# Editing a nanobody against Fels-1 Prophage Protein-like protein

The target was Fels-1 Prophage Protein-like protein.

Target sequence: MKKLSLILASGLVLMSATSFAKTTNALKSPATGVVCDKYICADQKGVSKTLTTQYLGKKQANKAFSQGEFDTTQFTFANGVFCDTKTQLCHVDRYFEGENQRSAVEPKTTKLLFPKK

Starting nanobody, numbered sequentially like the target: QLQLVETGGGLVKPGGSLRLSCVVSGFLFDDDYMAWVRQAPGKELEWVSSIVVDGSKTYYEDSVKGRFTISTDNAKNTLYLQMSSLKPEDTAVYYCARENVRFSGRDHYFDHWGQGTQVTVSS

In silico complex, binder last:
């Protein structure tokens, strides 16, 4: 049985369906230069198993870091924000806008993750 | 048990239109990414378009921008790709897939796939 909740206002789609679950993906900064979503934590050097363990717990850290090799220096938080430790910038998403052009800088996350930039 | 079933492929003339559907069975979160990926004969897989399940953001590969539109109908648990101004180079098997955006950098990573539906653009 489908259950449909229509958007309450212009801001956020809050539709519920039996096959889609709602979640929140707000980023948190539990310490200077550290940014976490609900899956991973990172600092200016990238996604960190140590920080993920510290702030999200050992079970979550083991889950996140047991899925094979991946690039911890370029990554996307659950809210879609993409960060690159080489440029020390975060962008609104991971997708290119044309040939090799990154999306706009996302300044809030950039300041949180790269506080001296 | 996420399952993805594509339909809507077929033969169409250049300049024509098709709408592909992907019926989703199982569990998705509203912040998951779904995608269309295609493979032309003898070619590697090519990412076409992605959408956040809540419909809030859409993304397109350059060669399809302005011609293709990705969308969802959450009441029907269905992902769509509306294709217009089709060209022979759009000929491919089109797959619906769930995209994992977390650790892929520039690359795309897809952890669930449908069976594909054939689109042939030919005069």
């Amino acid at each position: 049985m489908k259950k449909l909740s229509l958007i309450l206002a212009s801001g956020l789609v809050l539709m519920s369906a039996t096959s889609f679950a709602k979640t929140t993906n707000a980023l948190k900064s539990p310490a200077t230069g550290v940014v976490c979503d609900k899956y991973i934590c990172a600092d200016q050097k990238g996604v960190s198993k140590t920080l993920t363990t510290q702030y999200l717990g050992k079970k979550q850290a083991n889950k996140a870091f047991s899925q094979g090799e991946f690039d911890t220096t370029q990554f996307t938080f659950a809210n879609g924000v993409f960060c690159d430790t080489k440029t020390q910038l975060c962008h609104v998403d991971r997708y290119f806008e044309g040939e090799n052009q990154r999306s706009a800088v996302e300044p809030k996350t950039t300041k949180l993750l790269f506080p001296k930039k | 048990q996420l399952q993805l079933v594509e339909t809507g492929g077929g033969l169409v003339k250049p300049g024509g239109s098709l709408r592909l559907s992907c019926v989703v069975s199982g569990f998705l979160f509203d912040d998951d990414y779904m995608a269309w990926v295609r493979q032309a004969p003898g070619k590697e897989l090519e990412w076409v378009s992605s959408i956040v399940v809540d419909g809030s953001k859409t993304y397109y590969e350059d060669s399809v921008k302005g011609r293709f539109t990705i969308s969802t109908d959450n009441a029907k648990n269905t992902l769509y790709l509306q294709m217009s101004s089709l060209k022979p180079e759009d000929t491919a098997v089109y797959y619906c897939a769930r995209e994992n955006v977390r650790f892929s950098g520039r690359d795309h990573y897809f952890d669930h796939w449908g069976q594909g539906t054939q689109v042939t653009v030919s005069s």

All structures and binding effects here were computed rather than measured.

## 1. Position 101

Editing V to W at position 101, in CDR3, lowered predicted affinity. The valine had rested against target T76 and R94, with a backbone hydrogen bond to T76. The edited binder could not be placed reliably, perhaps because tryptophan was too bulky. The starting sequence remained the working design.

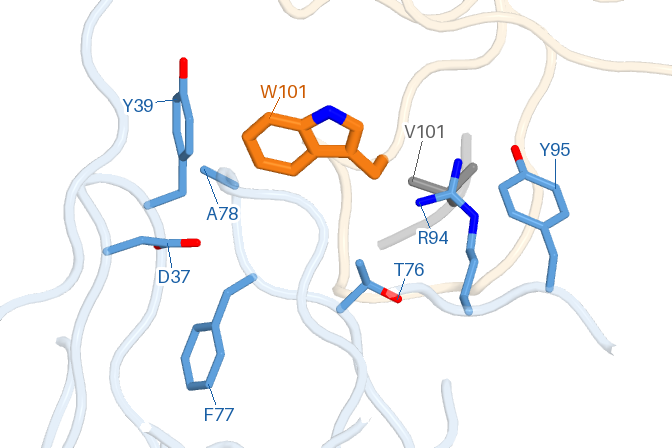
V to W at position 101, with the old side chain gray, the new one orange and target residues, including T76 and R94, blue. Throughout, dashed lines are the polar contacts of just the one model drawn; the text follows the consensus of the predictions, so the two can differ.

## 2. Position 102

With R to G at position 102, in CDR3, the design scored below the working design. Arginine had lain against target Y39 and I40 while its backbone paired with that of T76. No dependable pose emerged with glycine, which removed the packing surface and may have loosened the loop.

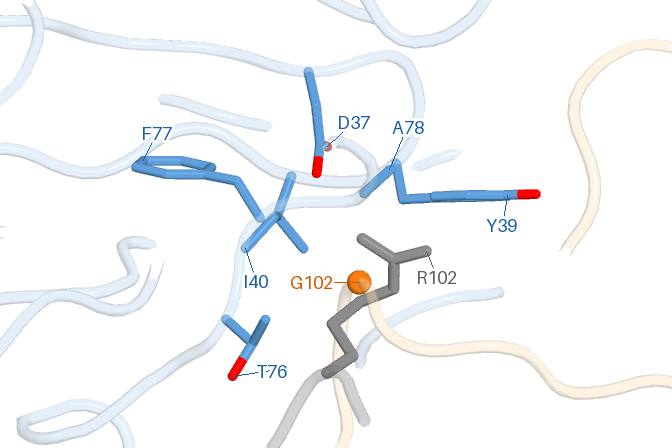
R to G at position 102, with target Y39, I40 and T76.

## 3. Positions 59 and 103

Y to P at position 59 (CDR2) and F to G at position 103 (CDR3) together brought a large predicted loss. The tyrosine had covered target D93 and Y95, and the phenylalanine had met the target's hydrophobic I40, V47 and F70. Without both rings the binding arrangement was uncertain, and neither edit could be blamed alone.

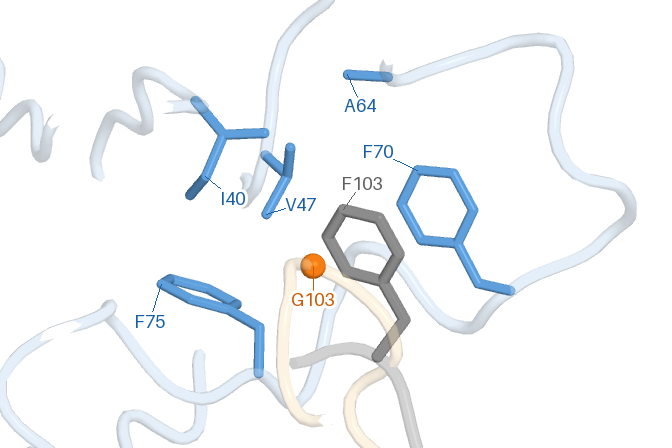
F to G at position 103, with target I40, V47 and F70.

## 4. Positions 29 and 107

After F to N at position 29 (CDR1) and D to E at position 107 (CDR3), predicted affinity rose. Binder F29 had lacked a steady contact, whereas N29 grazed target Y39, and binder D31 now packed against that ring. The glutamate kept the aspartate's backbone hydrogen bond to target R94. Better seating of CDR1 may have helped, though the edits were not separated. Both entered the working design.

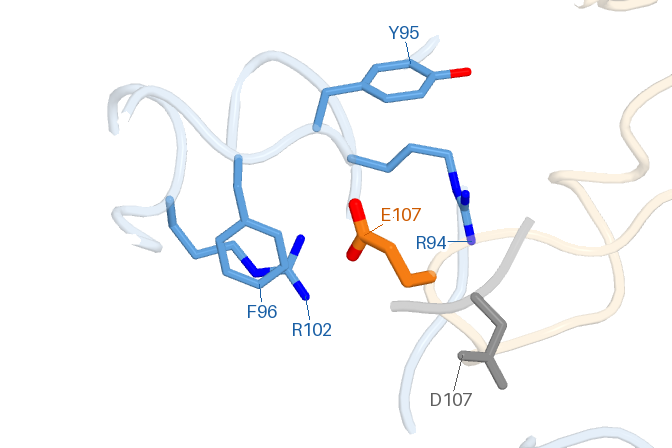
D to E at position 107, with target R94, Y95 and F96.

## 5. Position 53

The design with V to L at position 53, in CDR2, was predicted to bind more weakly. Neither side chain touched the target consistently, so the contacts did not explain the loss.

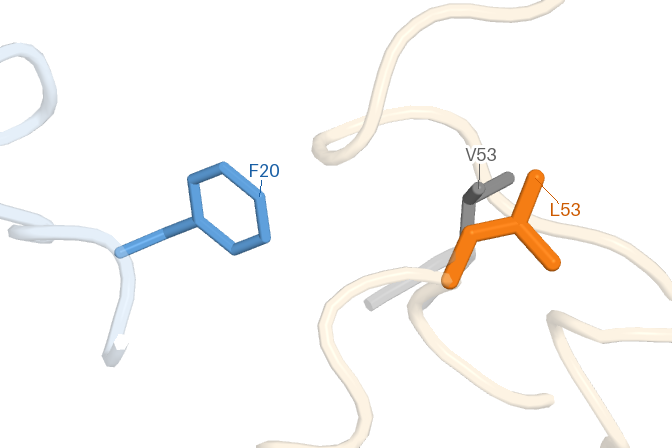
V to L at position 53, with target F20.

## 6. Positions 31 and 59

D to L at position 31 (CDR1) and Y to W at position 59 were together predicted to impair binding. Leucine still leaned on target Y39 but lost the aspartate's hydrogen bond to it and salt bridge to target K38. Tryptophan kept the packing against target D93 and Y95, adding a hydrogen bond to D93. However, the binder shifted, parting its framework W47 from target Y95 and breaking its E99 salt bridge to target R94. These losses plausibly outweighed the new contacts.

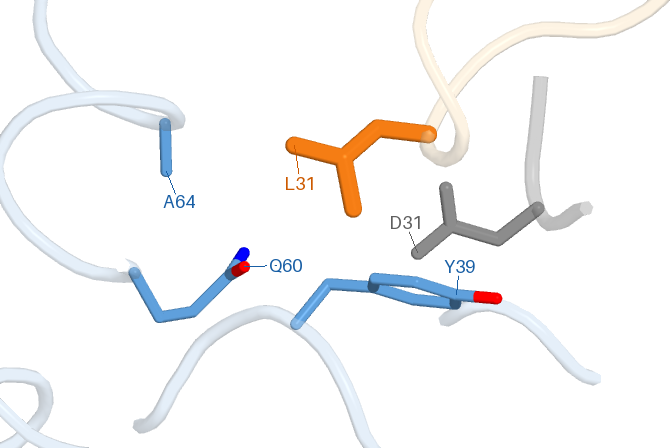
D to L at position 31, with the old binder overlaid on the new pose beside target Y39, Q60 and A64.

## 7. Position 102

R to L at position 102 made predicted affinity fall sharply. In the working design, arginine had packed against target Y39; with leucine, no reliable complex emerged. Hydrophobicity alone apparently could not replace arginine's reach or its flat, charged tip, which often suits aromatic neighbours.

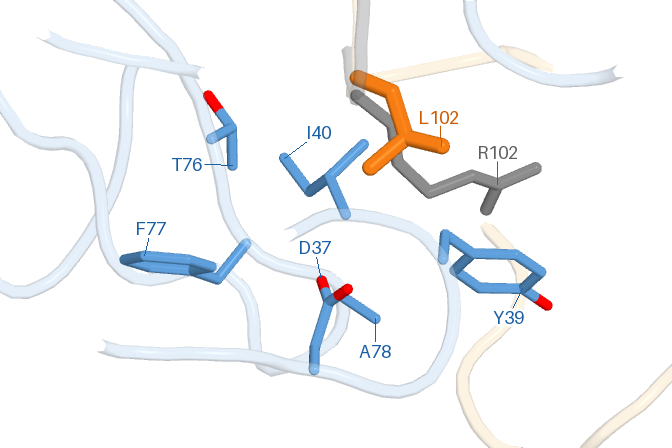
R to L at position 102, with target D37, Y39 and I40.

## 8. Positions 50 and 104

Combining S to L at position 50 (CDR2) with S to Y at position 104 (CDR3) gave a large predicted loss. Binder S50 had sat against target Y95, while binder S104 had brushed target Q74, F75 and R94. The new pose was unresolved, and either larger side chain might have crowded the interface.

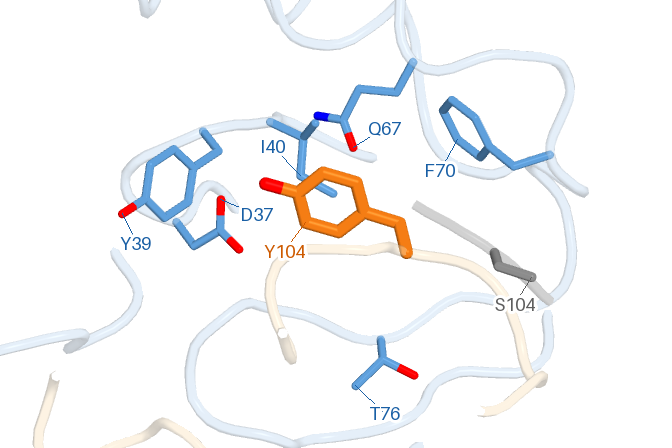
S to Y at position 104, with target Y39, I40, F70 and T76.

## 9. Position 103

With F to M at position 103, the nanobody was predicted to bind more tightly. Phenylalanine had contacted target I40, A64 and F70. In a shifted pose, methionine reached target V47, A64, F65 and F70, and its backbone hydrogen-bonded to that of D71. Binder V101 and S104 gained backbone hydrogen bonds to target R94, and binder R106 formed a salt bridge with target E69, although binder E99 lost its bridge to R94. A flexible hydrophobic chain may have let the loop settle better. The edit was carried forward.

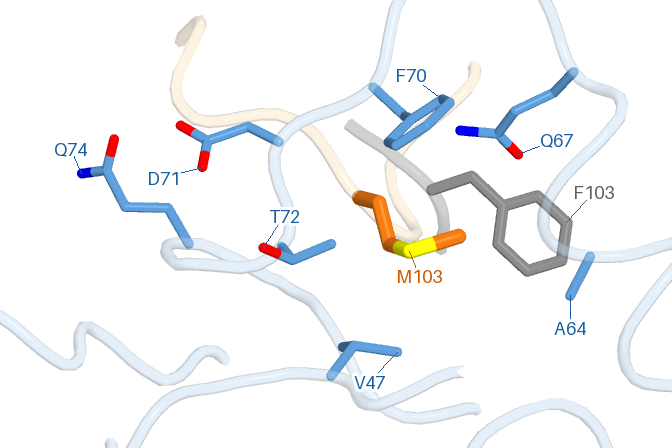
F to M at position 103, with target V47, A64, F70 and D71.

## 10. Positions 29 and 102

The design with N to D at position 29 and R to T at position 102 scored far below the working design. The asparagine had only skimmed target Y39, whereas the arginine had engaged target Y39, I40 and T76. No trustworthy pose remained. Earlier edits at position 102 made threonine the likelier cause, without isolating it.

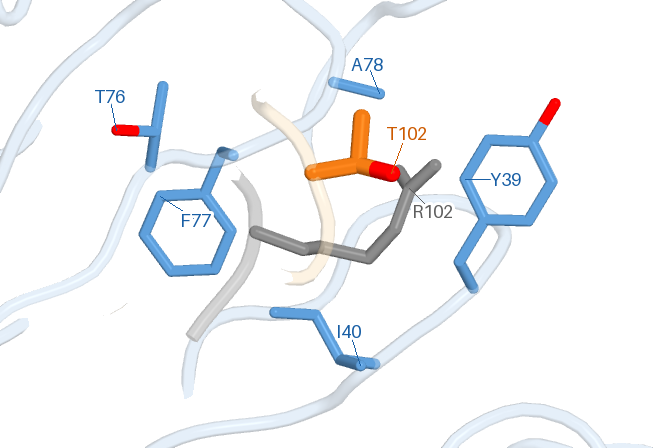
R to T at position 102, with target Y39, I40 and T76.

## 11. Positions 103 and 105

M to F at position 103 and G to V at position 105, both in CDR3, were predicted to impair binding severely. Phenylalanine resumed its earlier contacts, losing the backbone bond to target D71. Valine pressed on target F70, where glycine had lightly touched D71, Q74 and R94. The binder moved and also lost backbone pairing with target Q74 and T76, suggesting that a branched residue at 105 compounded the cost of removing methionine.

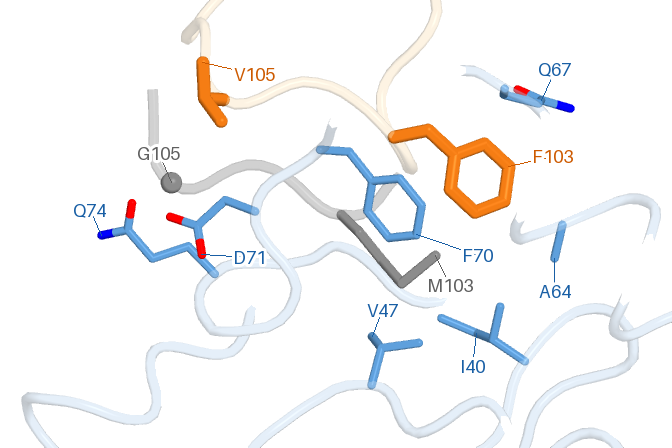
M to F at position 103 and G to V at position 105, with target I40, F70 and D71.

## 12. Position 102

R to W at position 102 produced a steep predicted loss. Arginine had supplied packing against target Y39 and I40 and a backbone bond to T76, while the tryptophan design had no well-defined placement. A broad aromatic ring seemed unable to stand in for a slender cationic chain.

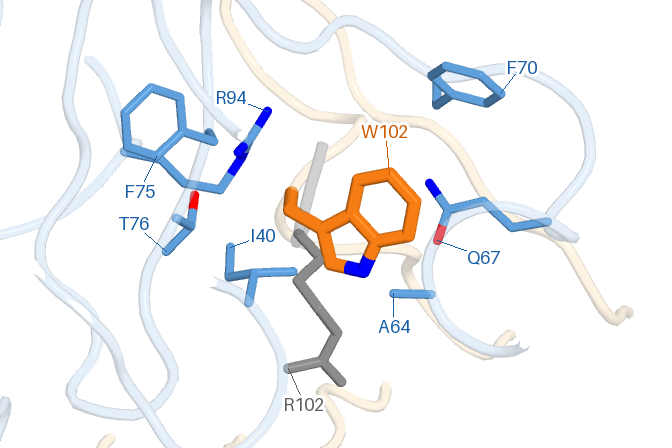
R to W at position 102, overlaid on the earlier pose with target I40, F70 and T76.

## 13. Position 50

After S to D at position 50, predicted affinity fell greatly. Serine had made only glancing contact with target Y95 in the working design. Aspartate packed against it, hydrogen-bonded to it and formed a salt bridge with target R94. Yet the pose changed: binder Y33 and E99 lost their contacts with Y95, and binder R106 approached the target's like-charged R102. That disruption, and perhaps the cost of burying a charge, appeared to outweigh the local gains.

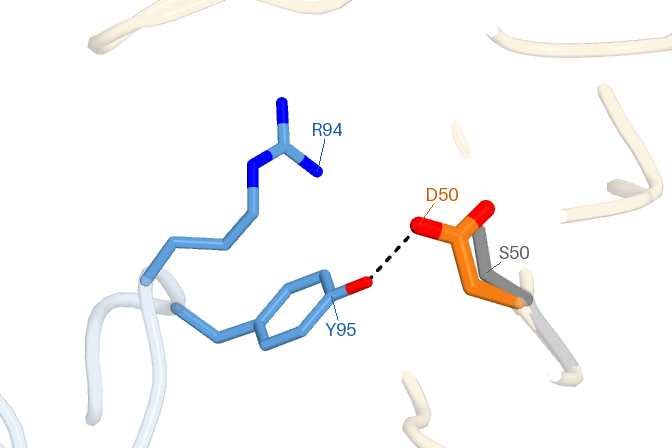
S to D at position 50, with the old binder overlaid on the new pose beside target R94 and Y95.

## 14. Position 109

Y to I at position 109, in CDR3, yielded a predicted gain. Tyrosine had scarcely reached target E69, and isoleucine had no lasting contact, so the benefit was probably indirect. Binder S50 regained packing against target Y95, and binder E99 its salt bridge with target R94, while binder M103 exchanged target A64 and F65 for T72. The edit joined the working design.

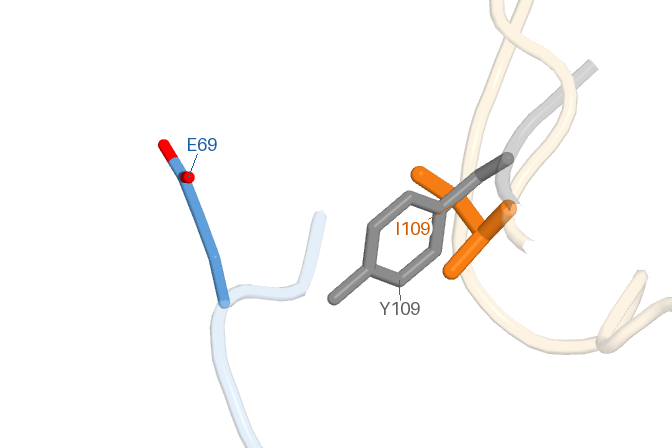
Y to I at position 109, with target E69.

## 15. Positions 31 and 103

With D to K at position 31 and M to E at position 103, the design was predicted to bind far more weakly. The aspartate had paired with target K38, and the methionine had nestled against target V47, F70, D71 and T72. The new geometry was uncertain, but repulsion from K38 and a charge in a hydrophobic patch were both plausible penalties.

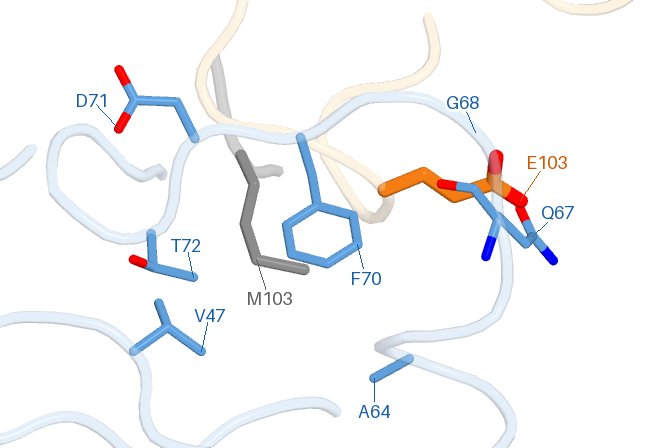
M to E at position 103, overlaid on the earlier pose with target V47, F70 and T72.

## 16. Positions 59 and 104

Y to A at position 59 and S to I at position 104 sharply reduced predicted affinity. Alanine still touched target Y95 but no longer D93. Isoleucine preserved backbone pairing with target Q74 but lacked serine's hydrogen bond to target R94. Binder R102 also lost its backbone bond to target T76. Either edit could have contributed.

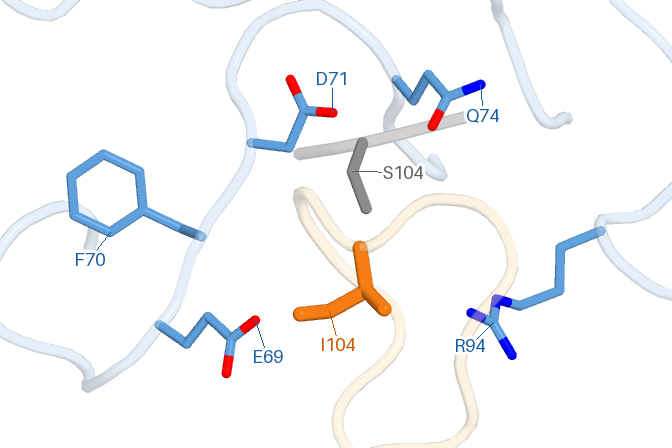
S to I at position 104, with target Q74 and R94.

## 17. Position 59

The design with Y to I at position 59 scored far below the working design. Tyrosine had spanned target D93 and Y95, whereas isoleucine reached only Y95. As the pose shifted, binder K57 met D93, but binder W47 and S50 came away from Y95. The tyrosine ring probably helped hold this whole cluster in place.

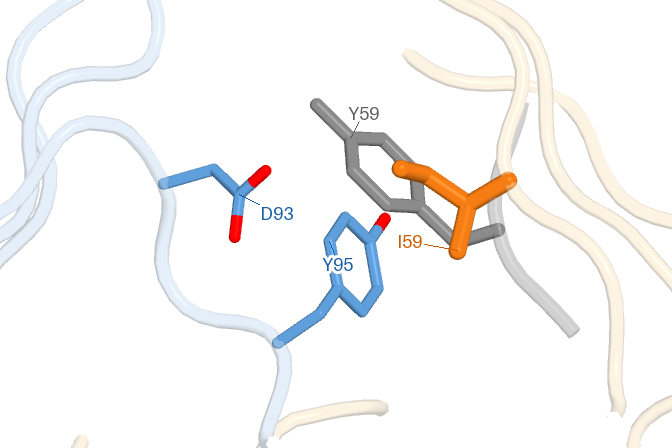
Y to I at position 59, with target D93 and Y95.

## What the predictions favored

Design 14 was the best overall and scored far above the start. It carried F to N at position 29, F to M at position 103, D to E at position 107 and Y to I at position 109.

Final sequence: QLQLVETGGGLVKPGGSLRLSCVVSGFLNDDDYMAWVRQAPGKELEWVSSIVVDGSKTYYEDSVKGRFTISTDNAKNTLYLQMSSLKPEDTAVYYCARENVRMSGREHIFDHWGQGTQVTVSS

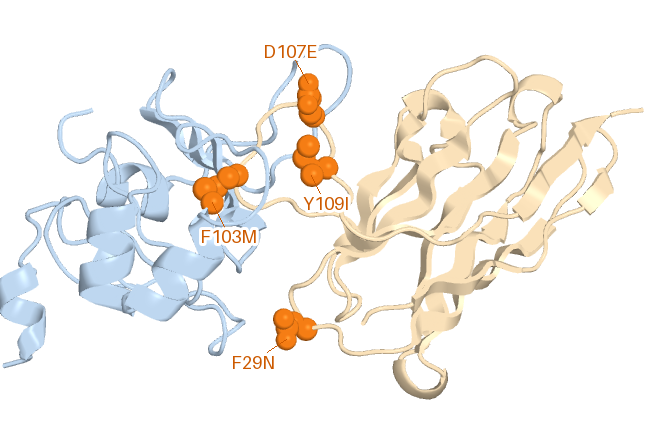
The final complex, with the target pale blue, the binder pale orange and side chains that differ from the start as orange spheres.

In the modelled interface, binder Y33, W47, S50, Y59, E99 and H108 surrounded target Y95. Target R94 took a salt bridge from binder E99 and hydrogen bonds from binder S104, G105 and E107, while the backbone of binder residues 102 to 104 paired with target T76, D71 and Q74.

The predictions favored a binder with arginine at 102, flexible hydrophobic methionine at 103, compact valine at 101, tyrosine at 59 and small, neutral serine at 50. Away from steady contacts, they preferred isoleucine at 109 and valine at 53. Support for an acid at 31, serine at 104, glycine at 105 and the N29 and E107 pair came only from combined edits. The predictions argued against bulk at 101, an acid at 50, replacing binder R102 or Y59, and gaining a local bond at the expense of the packing around target Y95.